Engineer: The target is a RelE/StbE family mRNA interferase toxin from Pseudobdellovibrionaceae: MWDVFEKKSAVKNIDKLPPSILEKYEFWKSVVQVSGTEGLKAFSGFKDHALKGEWKGFRSSYLNDAFRVIYQIERNEVRIFVIDVNHHDYRRK

The starting antibody Fv, numbered sequentially along each chain, is: VH: EVQLVESGGGLIQPGGSLRLSCAASGLFFLFFKFSWVRQAPGKGLEWVSVLDAIGNAEYAGSVKGRFTISRDNSKNTLYLQMNSLRAEDTAVYYCARSLYRSLMEVWGQGTTVTVSS VL: DIQMTQSPSSLSASVGDRVTITCRASQSIDERLNWYQQKPGKAPKLLIYAASNLESGVPSRFSGSGSGTDFTLTISSLQPEDFATYYCQQGYTSGPVTFGPGTKVDIK

The predicted pose of the binder on its target:
């Protein structure tokens, strides 16, 4: 059983998602809670992958062609830390 | 297309038991959260219970200890076991998919429970 | 529990009227308020999510506003199909969830 934690900035973006995207996010979150990152591989549409460059150490899953979940697996814990859920083209600050 | 269909309502005497079913289609049932919401004749909507994808349940105070929400993922079916029924449990019972912030965007058409002598 | 109130409990209006319905939460719920429409004999239908966002397929004459404790649903020009009961619902907690008592909109 995996815990999913959302940063405050991610919560603000999730609050604004239309129901069709929110459905995809809830699905993604439940898959992660039940099966972790390995569970995401069963659903190729997520295209879950590690990020590179400025985002090294983070991962991305697709909710659809436009929306992404950016997250980090907390070291040595069964926890997933959602950094953001928004449109593609993230800029790290 | 996501569809929810409730069944199992009927007439029952006070103190009796009844199990409602909500059959779901058009979705990955296993990974979604579902609620029961009821509406007494001529009254407003009252949330009854919610069950998340990992088995955590919450109940309204008025039904806690008497009602049990459950699911059978192999049948894509949500259940509400109602015990020790009272006249005030008389209502139309809806199931709904609950998203983030308890947003209920998909509802069934309801099943009627009447508790009367 | 978060208590929800609505005002008015009922109203009569004519086609073309501007209708305003208010909802108040007993504590701040940020913008986490949903509005539903229910016609007699039918299940509720989502109209507005997160205080101000229209659900897909909902006519633009519906609008929502507010944050914190005070929220408003507005119908800019009432149509015959809008005669229904309207419920607000707080989405601040996953349980217990609470609905407002409803506002019935009747033909004048």
């Amino acid at each position: 059983m995996w815990d999913v934690f959302e940063k405050k900035s991610a919560v603000k973006n999730i609050d604004k998602l239309p129901p069709s995207i929110l459905e995809k996010y809830e699905f993604w979150k439940s898959v992660v809670q039940v099966s972790g990152t390995e569970g995401l591989k069963a659903f190729s549409g997520f295209k879950d992958h590690a990020l590179k460059g400025e985002w090294k150490g983070f991962r991305s899953s697709y909710l659809n062609d436009a929306f992404r979940v950016i997250y980090q697996i907390e070291r040595n814990e069964v926890r997933i830390f959602v950094i953001d859920v928004n449109h593609h083209d993230y800029r790290r600050k | 297309e996501v569809q929810l269909v409730e069944s199992g309502g009927g007439l029952i005497q006070p103190g009796g038991s009844l199990r409602l079913s909500c059959a779901a289609s058009g979705l990955f049932f296993l990974f979604f959260k579902f609620s029961w919401v009821r509406q007494a004749p001529g009254k407003g909507l009252e949330w009854v219970s919610v069950l998340d994808a990992i088995g955590n349940a919450e109940y309204a105070g008025s039904v806690k200890g008497r009602f049990t929400i459950s699911r059978d993922n192999s049948k894509n079916t949500l259940y509400l076991q109602m015990n020790s029924l009272r006249a005030e449990d008389t209502a139309v019972y809806y199931c709904a998919r609950s998203l983030y912030r308890s947003l209920m965007e998909v509802w069934g058409q309801g099943t009627t429970v009447t508790v009367s002598s | 529990d978060i208590q929800m109130t609505q005002s008015p409990s009922s109203l009569s209006a004519s086609v073309g009227d501007r209708v305003t319905i208010t909802c108040r939460a007993s504590q701040s719920i940020d913008e986490r308020l949903n509005w539903y429409q229910q016609k007699p004999g039918k299940a509720p239908k989502l109209l507005i999510y997160a205080a101000s966002n229209l659900e897909s397929g909902v006519p633009s004459r519906f609008s929502g506003s507010g944050s914190g404790t005070d929220f408003t649903l507005t119908i800019s020009s009432l149509q015959p199909e809008d005669f229904a009961t309207y419920y607000c619902q707080q989405g601040y907690t996953s349980g217990p969830v609470t609905f407002g008592p409803g506002t019935k909109v009747d033909i004048k």

Where does it sit?

Analyst: Mainly against a helical region that mixes acidic residues, such as Asp15, Glu23 and Glu26, with hydrophobic ones, such as Leu22 and Phe27. All structures and outcomes here are predictions, with no binding measurements behind them.

Engineer: What happens with heavy-chain alanine 53 to glycine and leucine 99 to threonine?

Analyst: The modelled interface deteriorates sharply. Ala53 grazes target Ser30, while Leu99, in CDR-H3, rests against target Leu22, Glu23 and Glu26. The variant has no reliable placement, so lost hydrophobic bulk is only a possible explanation.

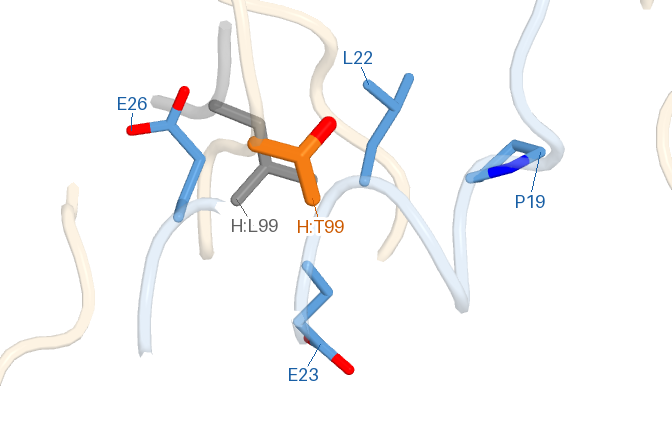
Heavy-chain leucine 99 to threonine near target Leu22, Glu23 and Glu26, with the old side chain gray, the new orange and target residues blue. Only one of the repeated predictions is pictured each time, with dashes for its possible hydrogen bonds; the text follows the consensus of the predictions, so the two can differ.

Engineer: And heavy-chain phenylalanine 32 to valine?

Analyst: That is predicted to diminish binding. In CDR-H1, Phe32 lies against target Glu23 and Phe27. Valine holds neither, probably for lack of reach, and new contacts with target Gln33 and Val34 elsewhere do not compensate.

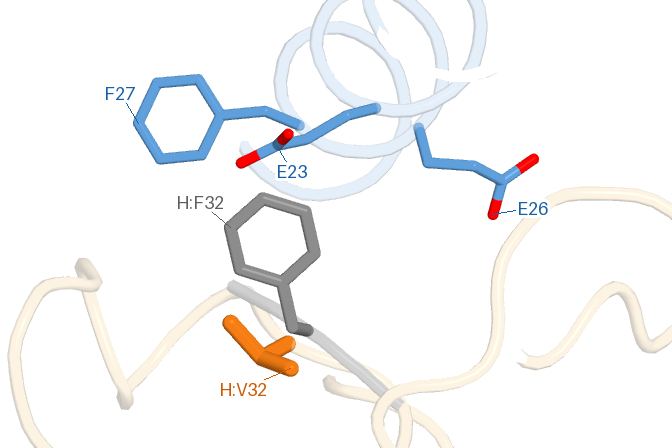
Heavy-chain phenylalanine 32 to valine near target Glu23, Glu26 and Phe27.

Engineer: What about heavy-chain phenylalanine 28 to proline with asparagine 56 to arginine?

Analyst: Predicted binding is essentially unchanged, and the baseline stays. Proline keeps the contact with target Phe27 but gives up Phe43, while heavy-chain Phe32 picks up target Glu26. Neither residue at 56 engages the target steadily.

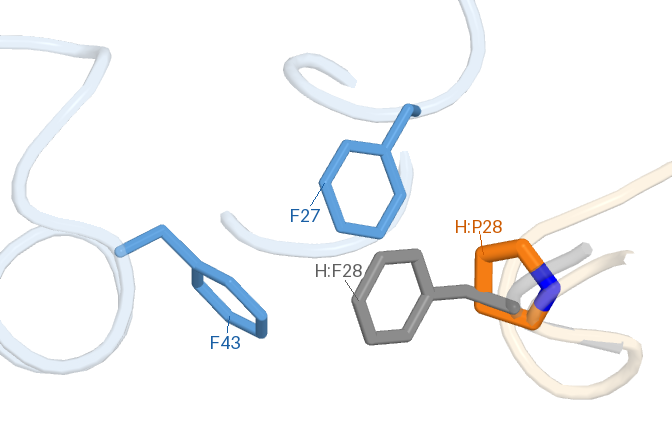
Heavy-chain phenylalanine 28 to proline beside target Phe27 and Phe43.

Engineer: How do heavy-chain alanine 53 to valine and tyrosine 100 to arginine fare?

Analyst: The modelled interface improves, and both enter the baseline. Valine, in CDR-H2, meets target Ser30 more fully. Arginine retains tyrosine's packing with target Ile14 and Leu22 and its backbone hydrogen bond to Glu26, but replaces a hydrogen bond to Glu6 with salt bridges to Glu6 and Asp15. A long, positively tipped side chain seems to suit this spot despite nearby target Lys29, though either substitution could supply the gain.

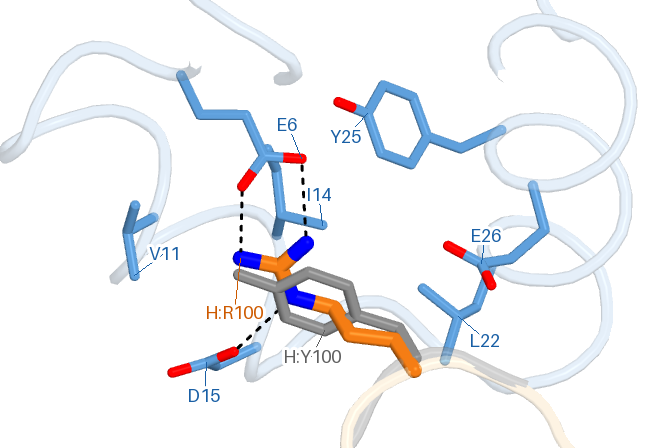
Heavy-chain tyrosine 100 to arginine among target Glu6, Ile14, Asp15, Leu22 and Glu26.

Engineer: What follows from heavy-chain phenylalanine 32 to tyrosine and glutamate 105 to leucine?

Analyst: Together they are predicted to diminish binding. Tyrosine keeps target Phe27 but loses Glu23. Leucine settles against target Pro19 and Glu23, which glutamate only brushes. The lost contact may matter, but the two effects cannot be separated.

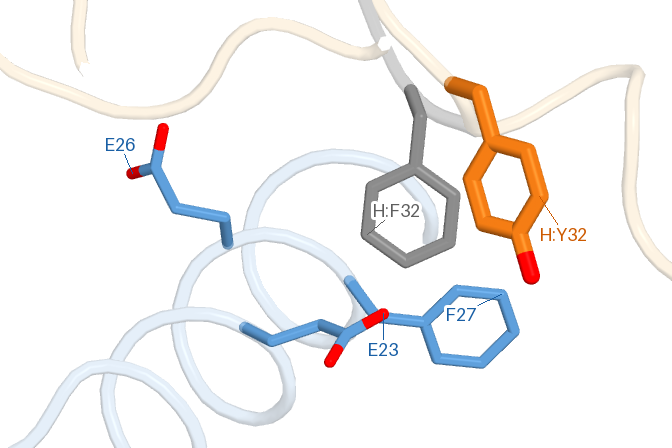
Heavy-chain phenylalanine 32 to tyrosine near target Glu23, Glu26 and Phe27.

Engineer: And heavy-chain lysine 33 to asparagine with arginine 97 to tyrosine?

Analyst: Predicted binding falls steeply. In the baseline, Arg97 forms a salt bridge with target Glu23, and Lys33 skims target Glu26. No dependable arrangement emerges for the variant, plausibly because it removes positive charge facing an acidic surface.

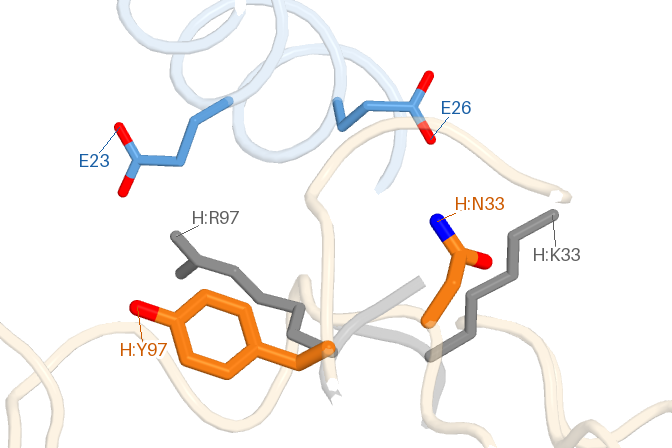
Heavy-chain arginine 97 to tyrosine and lysine 33 to asparagine, overlaid on the earlier design's pose near target Glu23 and Glu26.

Engineer: What does heavy-chain arginine 101 to asparagine do?

Analyst: It is predicted to boost binding and joins the baseline. A salt bridge with target Asp15 becomes a hydrogen bond. Heavy-chain Arg100 and light-chain Arg32 already pair with that aspartate, so a neutral partner may relieve crowding of positive charge.

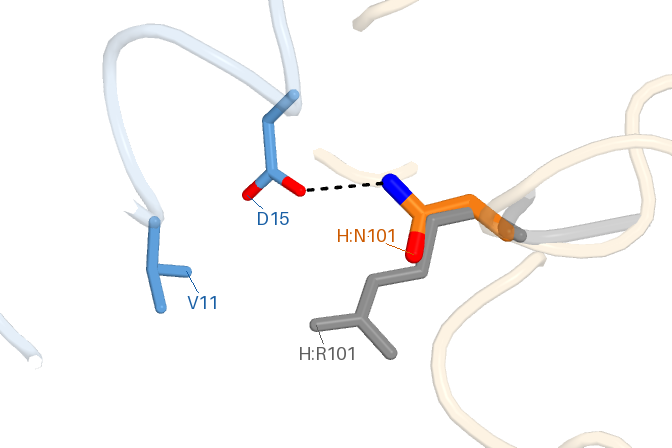
Heavy-chain arginine 101 to asparagine beside target Val11 and Asp15.

Engineer: How about light-chain glutamate 55 to glutamine?

Analyst: The modelled interface holds about level, so the baseline stands. Both CDR-L2 side chains touch target Pro19, suggesting that charge matters little there.

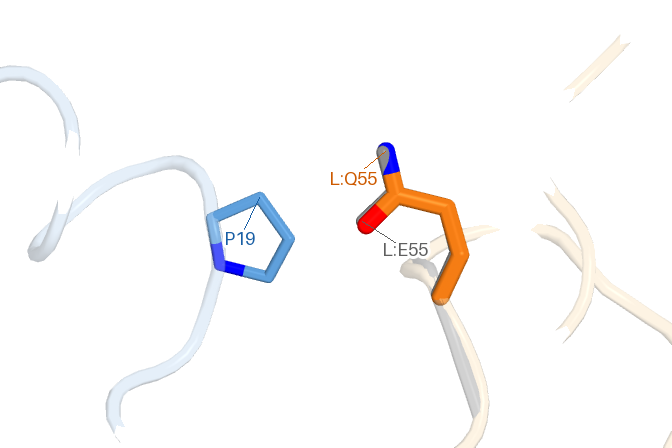
Light-chain glutamate 55 to glutamine beside target Pro19.

Engineer: And light-chain arginine 32 to glycine?

Analyst: The modelled interface deteriorates. Glycine has no side chain to sustain the CDR-L1 salt bridge with target Asp15, and light-chain Glu55 also loses target Pro19. This arginine appears useful in a way that heavy-chain Arg101 is not.

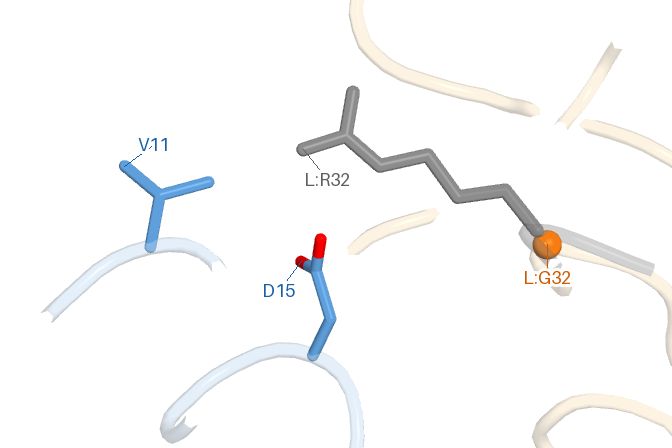
Light-chain arginine 32 to glycine near target Val11 and Asp15.

Engineer: What comes of heavy-chain phenylalanine 31 to methionine and arginine 100 to valine?

Analyst: The pair is predicted to diminish binding greatly. Methionine keeps target Phe27, Ser30 and Val31 but misses Val34. Valine still meets target Ile14 and Leu22 but cannot form the salt bridges to Glu6 and Asp15. Both losses may contribute.

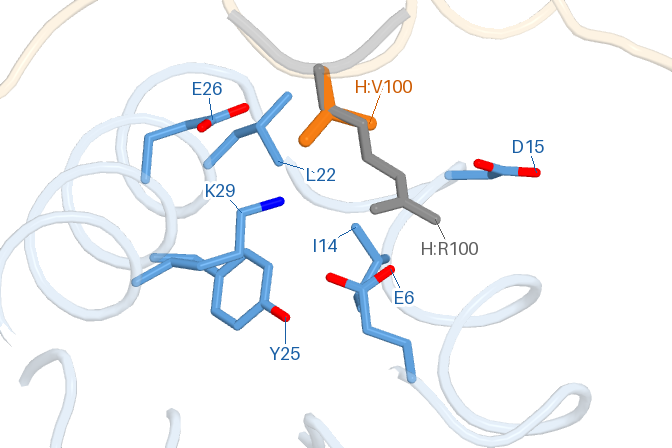
Heavy-chain arginine 100 to valine among target Glu6, Ile14, Asp15, Leu22 and Glu26.

Engineer: And heavy-chain phenylalanine 31 to leucine with asparagine 101 to tyrosine?

Analyst: The modelled interface deteriorates badly. Leucine loses target Val31 and Val34, perhaps covering too little of the helix. Tyrosine makes more contact with target Asp15, including a hydrogen bond to its backbone, but heavy-chain Arg100 loses its backbone bond to target Glu26. The bulky ring might disturb the loop.

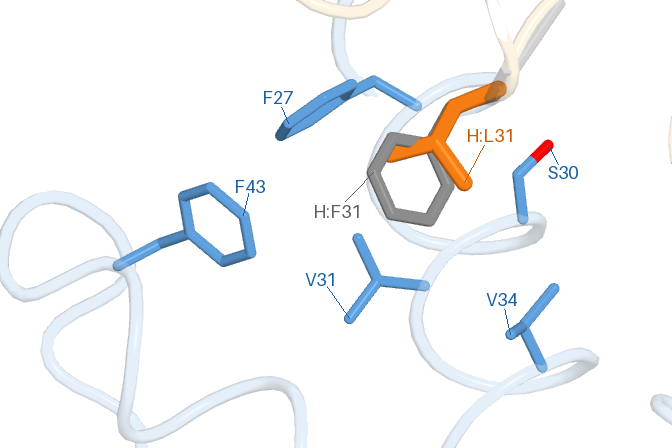
Heavy-chain phenylalanine 31 to leucine near target Phe27, Ser30, Val31 and Val34.

Engineer: What about heavy-chain leucine 99 to phenylalanine and asparagine 101 to serine?

Analyst: A large drop in binding is predicted. Phenylalanine has the same partners as leucine, but the shorter serine loses the hydrogen bond to target Asp15. Heavy-chain Phe31 and Leu103 also let go of target Val34 and Pro19 respectively, suggesting a wider shift.

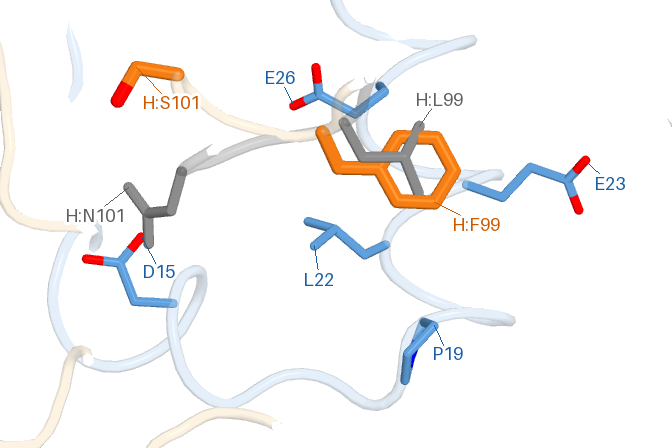
Heavy-chain leucine 99 to phenylalanine and asparagine 101 to serine near target Asp15, Leu22, Glu23 and Glu26.

Engineer: How does a round with heavy-chain leucine 99 to tyrosine and leucine 103 to phenylalanine go?

Analyst: The modelled interface deteriorates severely. The leucines cover target Pro19, Leu22, Glu23 and Glu26. Rings may be too bulky there, but the variant's position is too uncertain to show that.

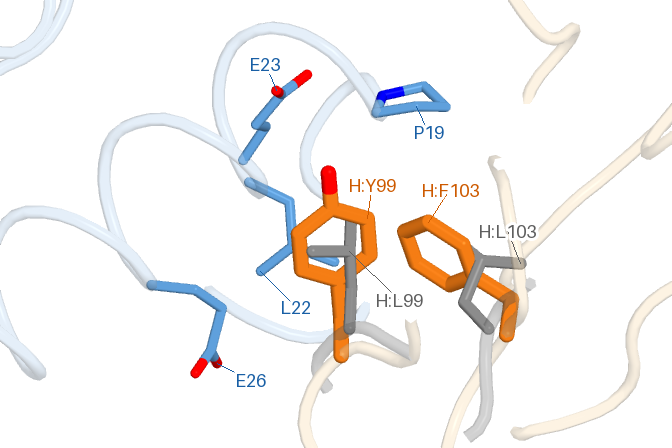
Heavy-chain leucine 99 to tyrosine and leucine 103 to phenylalanine near target Pro19, Leu22, Glu23 and Glu26.

Engineer: And heavy-chain leucine 99 to phenylalanine with arginine 100 to lysine?

Analyst: This is predicted to diminish binding. Phenylalanine again keeps leucine's partners. Lysine preserves the salt bridge to target Glu6 but loses Asp15 and Leu22, hinting that arginine's reach and broad tip matter as well as its charge.

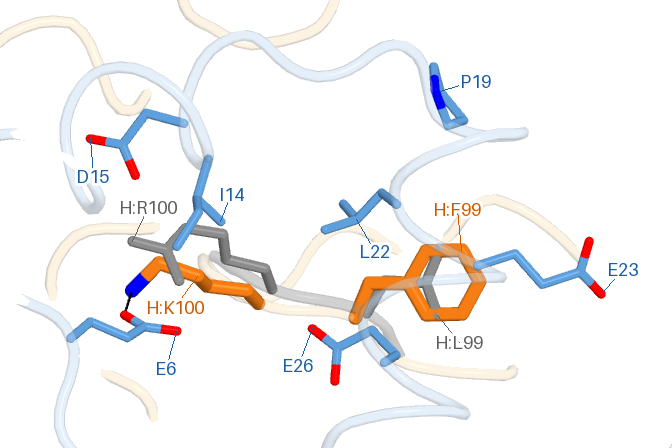
Heavy-chain arginine 100 to lysine and leucine 99 to phenylalanine near target Glu6, Asp15, Leu22 and Glu26.

Engineer: What about heavy-chain arginine 100 to phenylalanine with light-chain tyrosine 49 to methionine?

Analyst: Here the modelled interface deteriorates steeply. Phenylalanine stays against target Ile14 and Leu22 but forfeits the salt bridges. Framework Tyr49 spans target Leu17, Pro18 and Pro19, whereas methionine holds only Pro19. Light-chain Glu31 also loses its salt bridge to target Lys16, so the damage probably involves both chains.

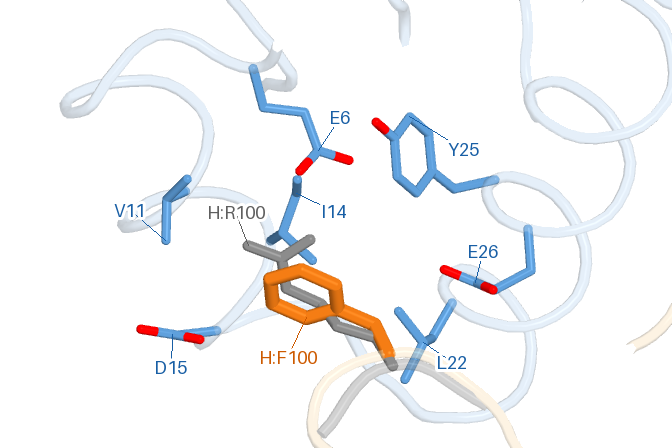
Heavy-chain arginine 100 to phenylalanine among target Glu6, Ile14, Asp15, Leu22 and Glu26.

Engineer: And heavy-chain leucine 103 to isoleucine with light-chain asparagine 53 to isoleucine?

Analyst: They are predicted to boost binding, and both are carried forward. Heavy-chain Ile103 gives up target Pro19 and just brushes Leu22. Light-chain Ile53 lies against target Lys16, probably along its hydrocarbon stem, where asparagine has no lasting contact. Heavy-chain Val53 gains target Gln33 and Val34, while some contacts with target Pro18, Pro19 and Glu23 fade. Neither substitution can take sole credit.

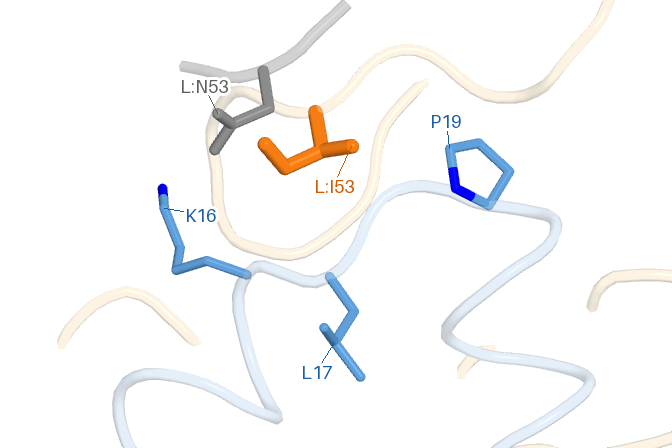
Light-chain asparagine 53 to isoleucine near target Lys16, Leu17 and Pro19.

Engineer: What does light-chain tyrosine 49 to aspartate do?

Analyst: It is predicted to diminish binding drastically. In this baseline, Tyr49 hydrogen-bonds to the backbone of target Leu17 and nestles against Pro19 and Leu22. The variant has no trustworthy placement; a short, charged side chain probably suits this nonpolar patch poorly.

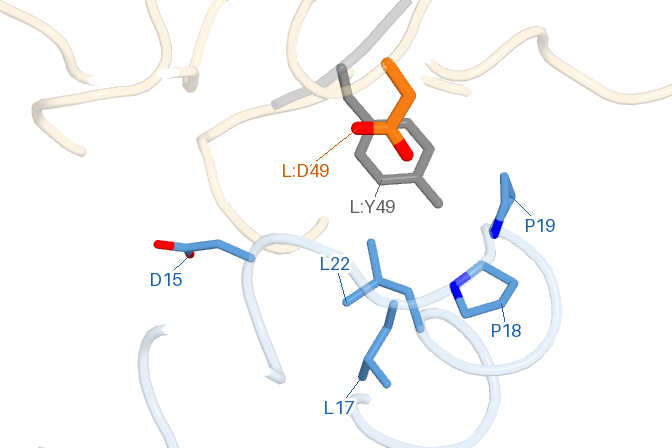
Light-chain tyrosine 49 to aspartate near target Leu17, Pro18, Pro19 and Leu22.

Engineer: Which design is best overall?

Analyst: The one with heavy-chain Val53, Arg100, Asn101 and Ile103 plus light-chain Ile53. Its interface is confidently modelled and much improved over the start: VH: EVQLVESGGGLIQPGGSLRLSCAASGLFFLFFKFSWVRQAPGKGLEWVSVLDVIGNAEYAGSVKGRFTISRDNSKNTLYLQMNSLRAEDTAVYYCARSLRNSIMEVWGQGTTVTVSS VL: DIQMTQSPSSLSASVGDRVTITCRASQSIDERLNWYQQKPGKAPKLLIYAASILESGVPSRFSGSGSGTDFTLTISSLQPEDFATYYCQQGYTSGPVTFGPGTKVDIK

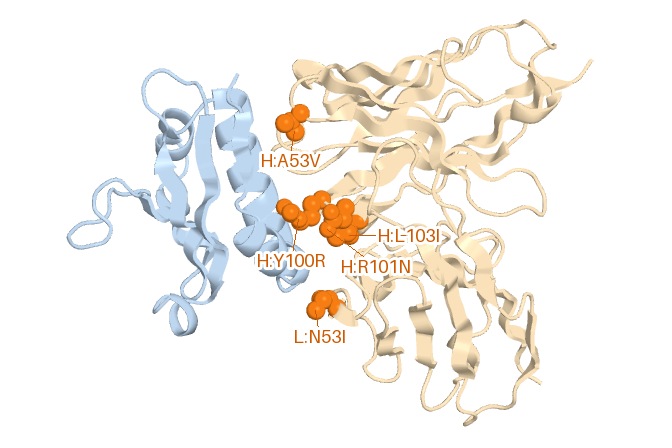
The final complex, with the target pale blue, the binder pale orange and side chains that differ from the start as orange spheres.

Engineer: So what does this target want from a binder?

Analyst: The predictions favor well-placed positive charge: heavy-chain Arg100 reaching target Glu6, Asp15 and Glu26, heavy-chain Arg97 facing Glu23, and light-chain Arg32 facing Asp15. Beside them, heavy-chain 101 does better as a neutral, hydrogen-bonding asparagine.

They also favor rings at heavy-chain Phe31 and Phe32 around target Phe27, and at light-chain Tyr49 against target Pro19 and Leu22. Aliphatic side chains appear to suit heavy-chain 53, 99 and 103 and light-chain 53. The evidence is most direct for heavy-chain 32 and 101 and light-chain 32 and 49, since the other key positions change only in pairs.

Avoid shrinking those rings, removing the favored arginines, putting aromatics at heavy-chain 99 or placing an acid at light-chain 49. Extra charge aimed at target Asp15 is not automatically a predicted gain.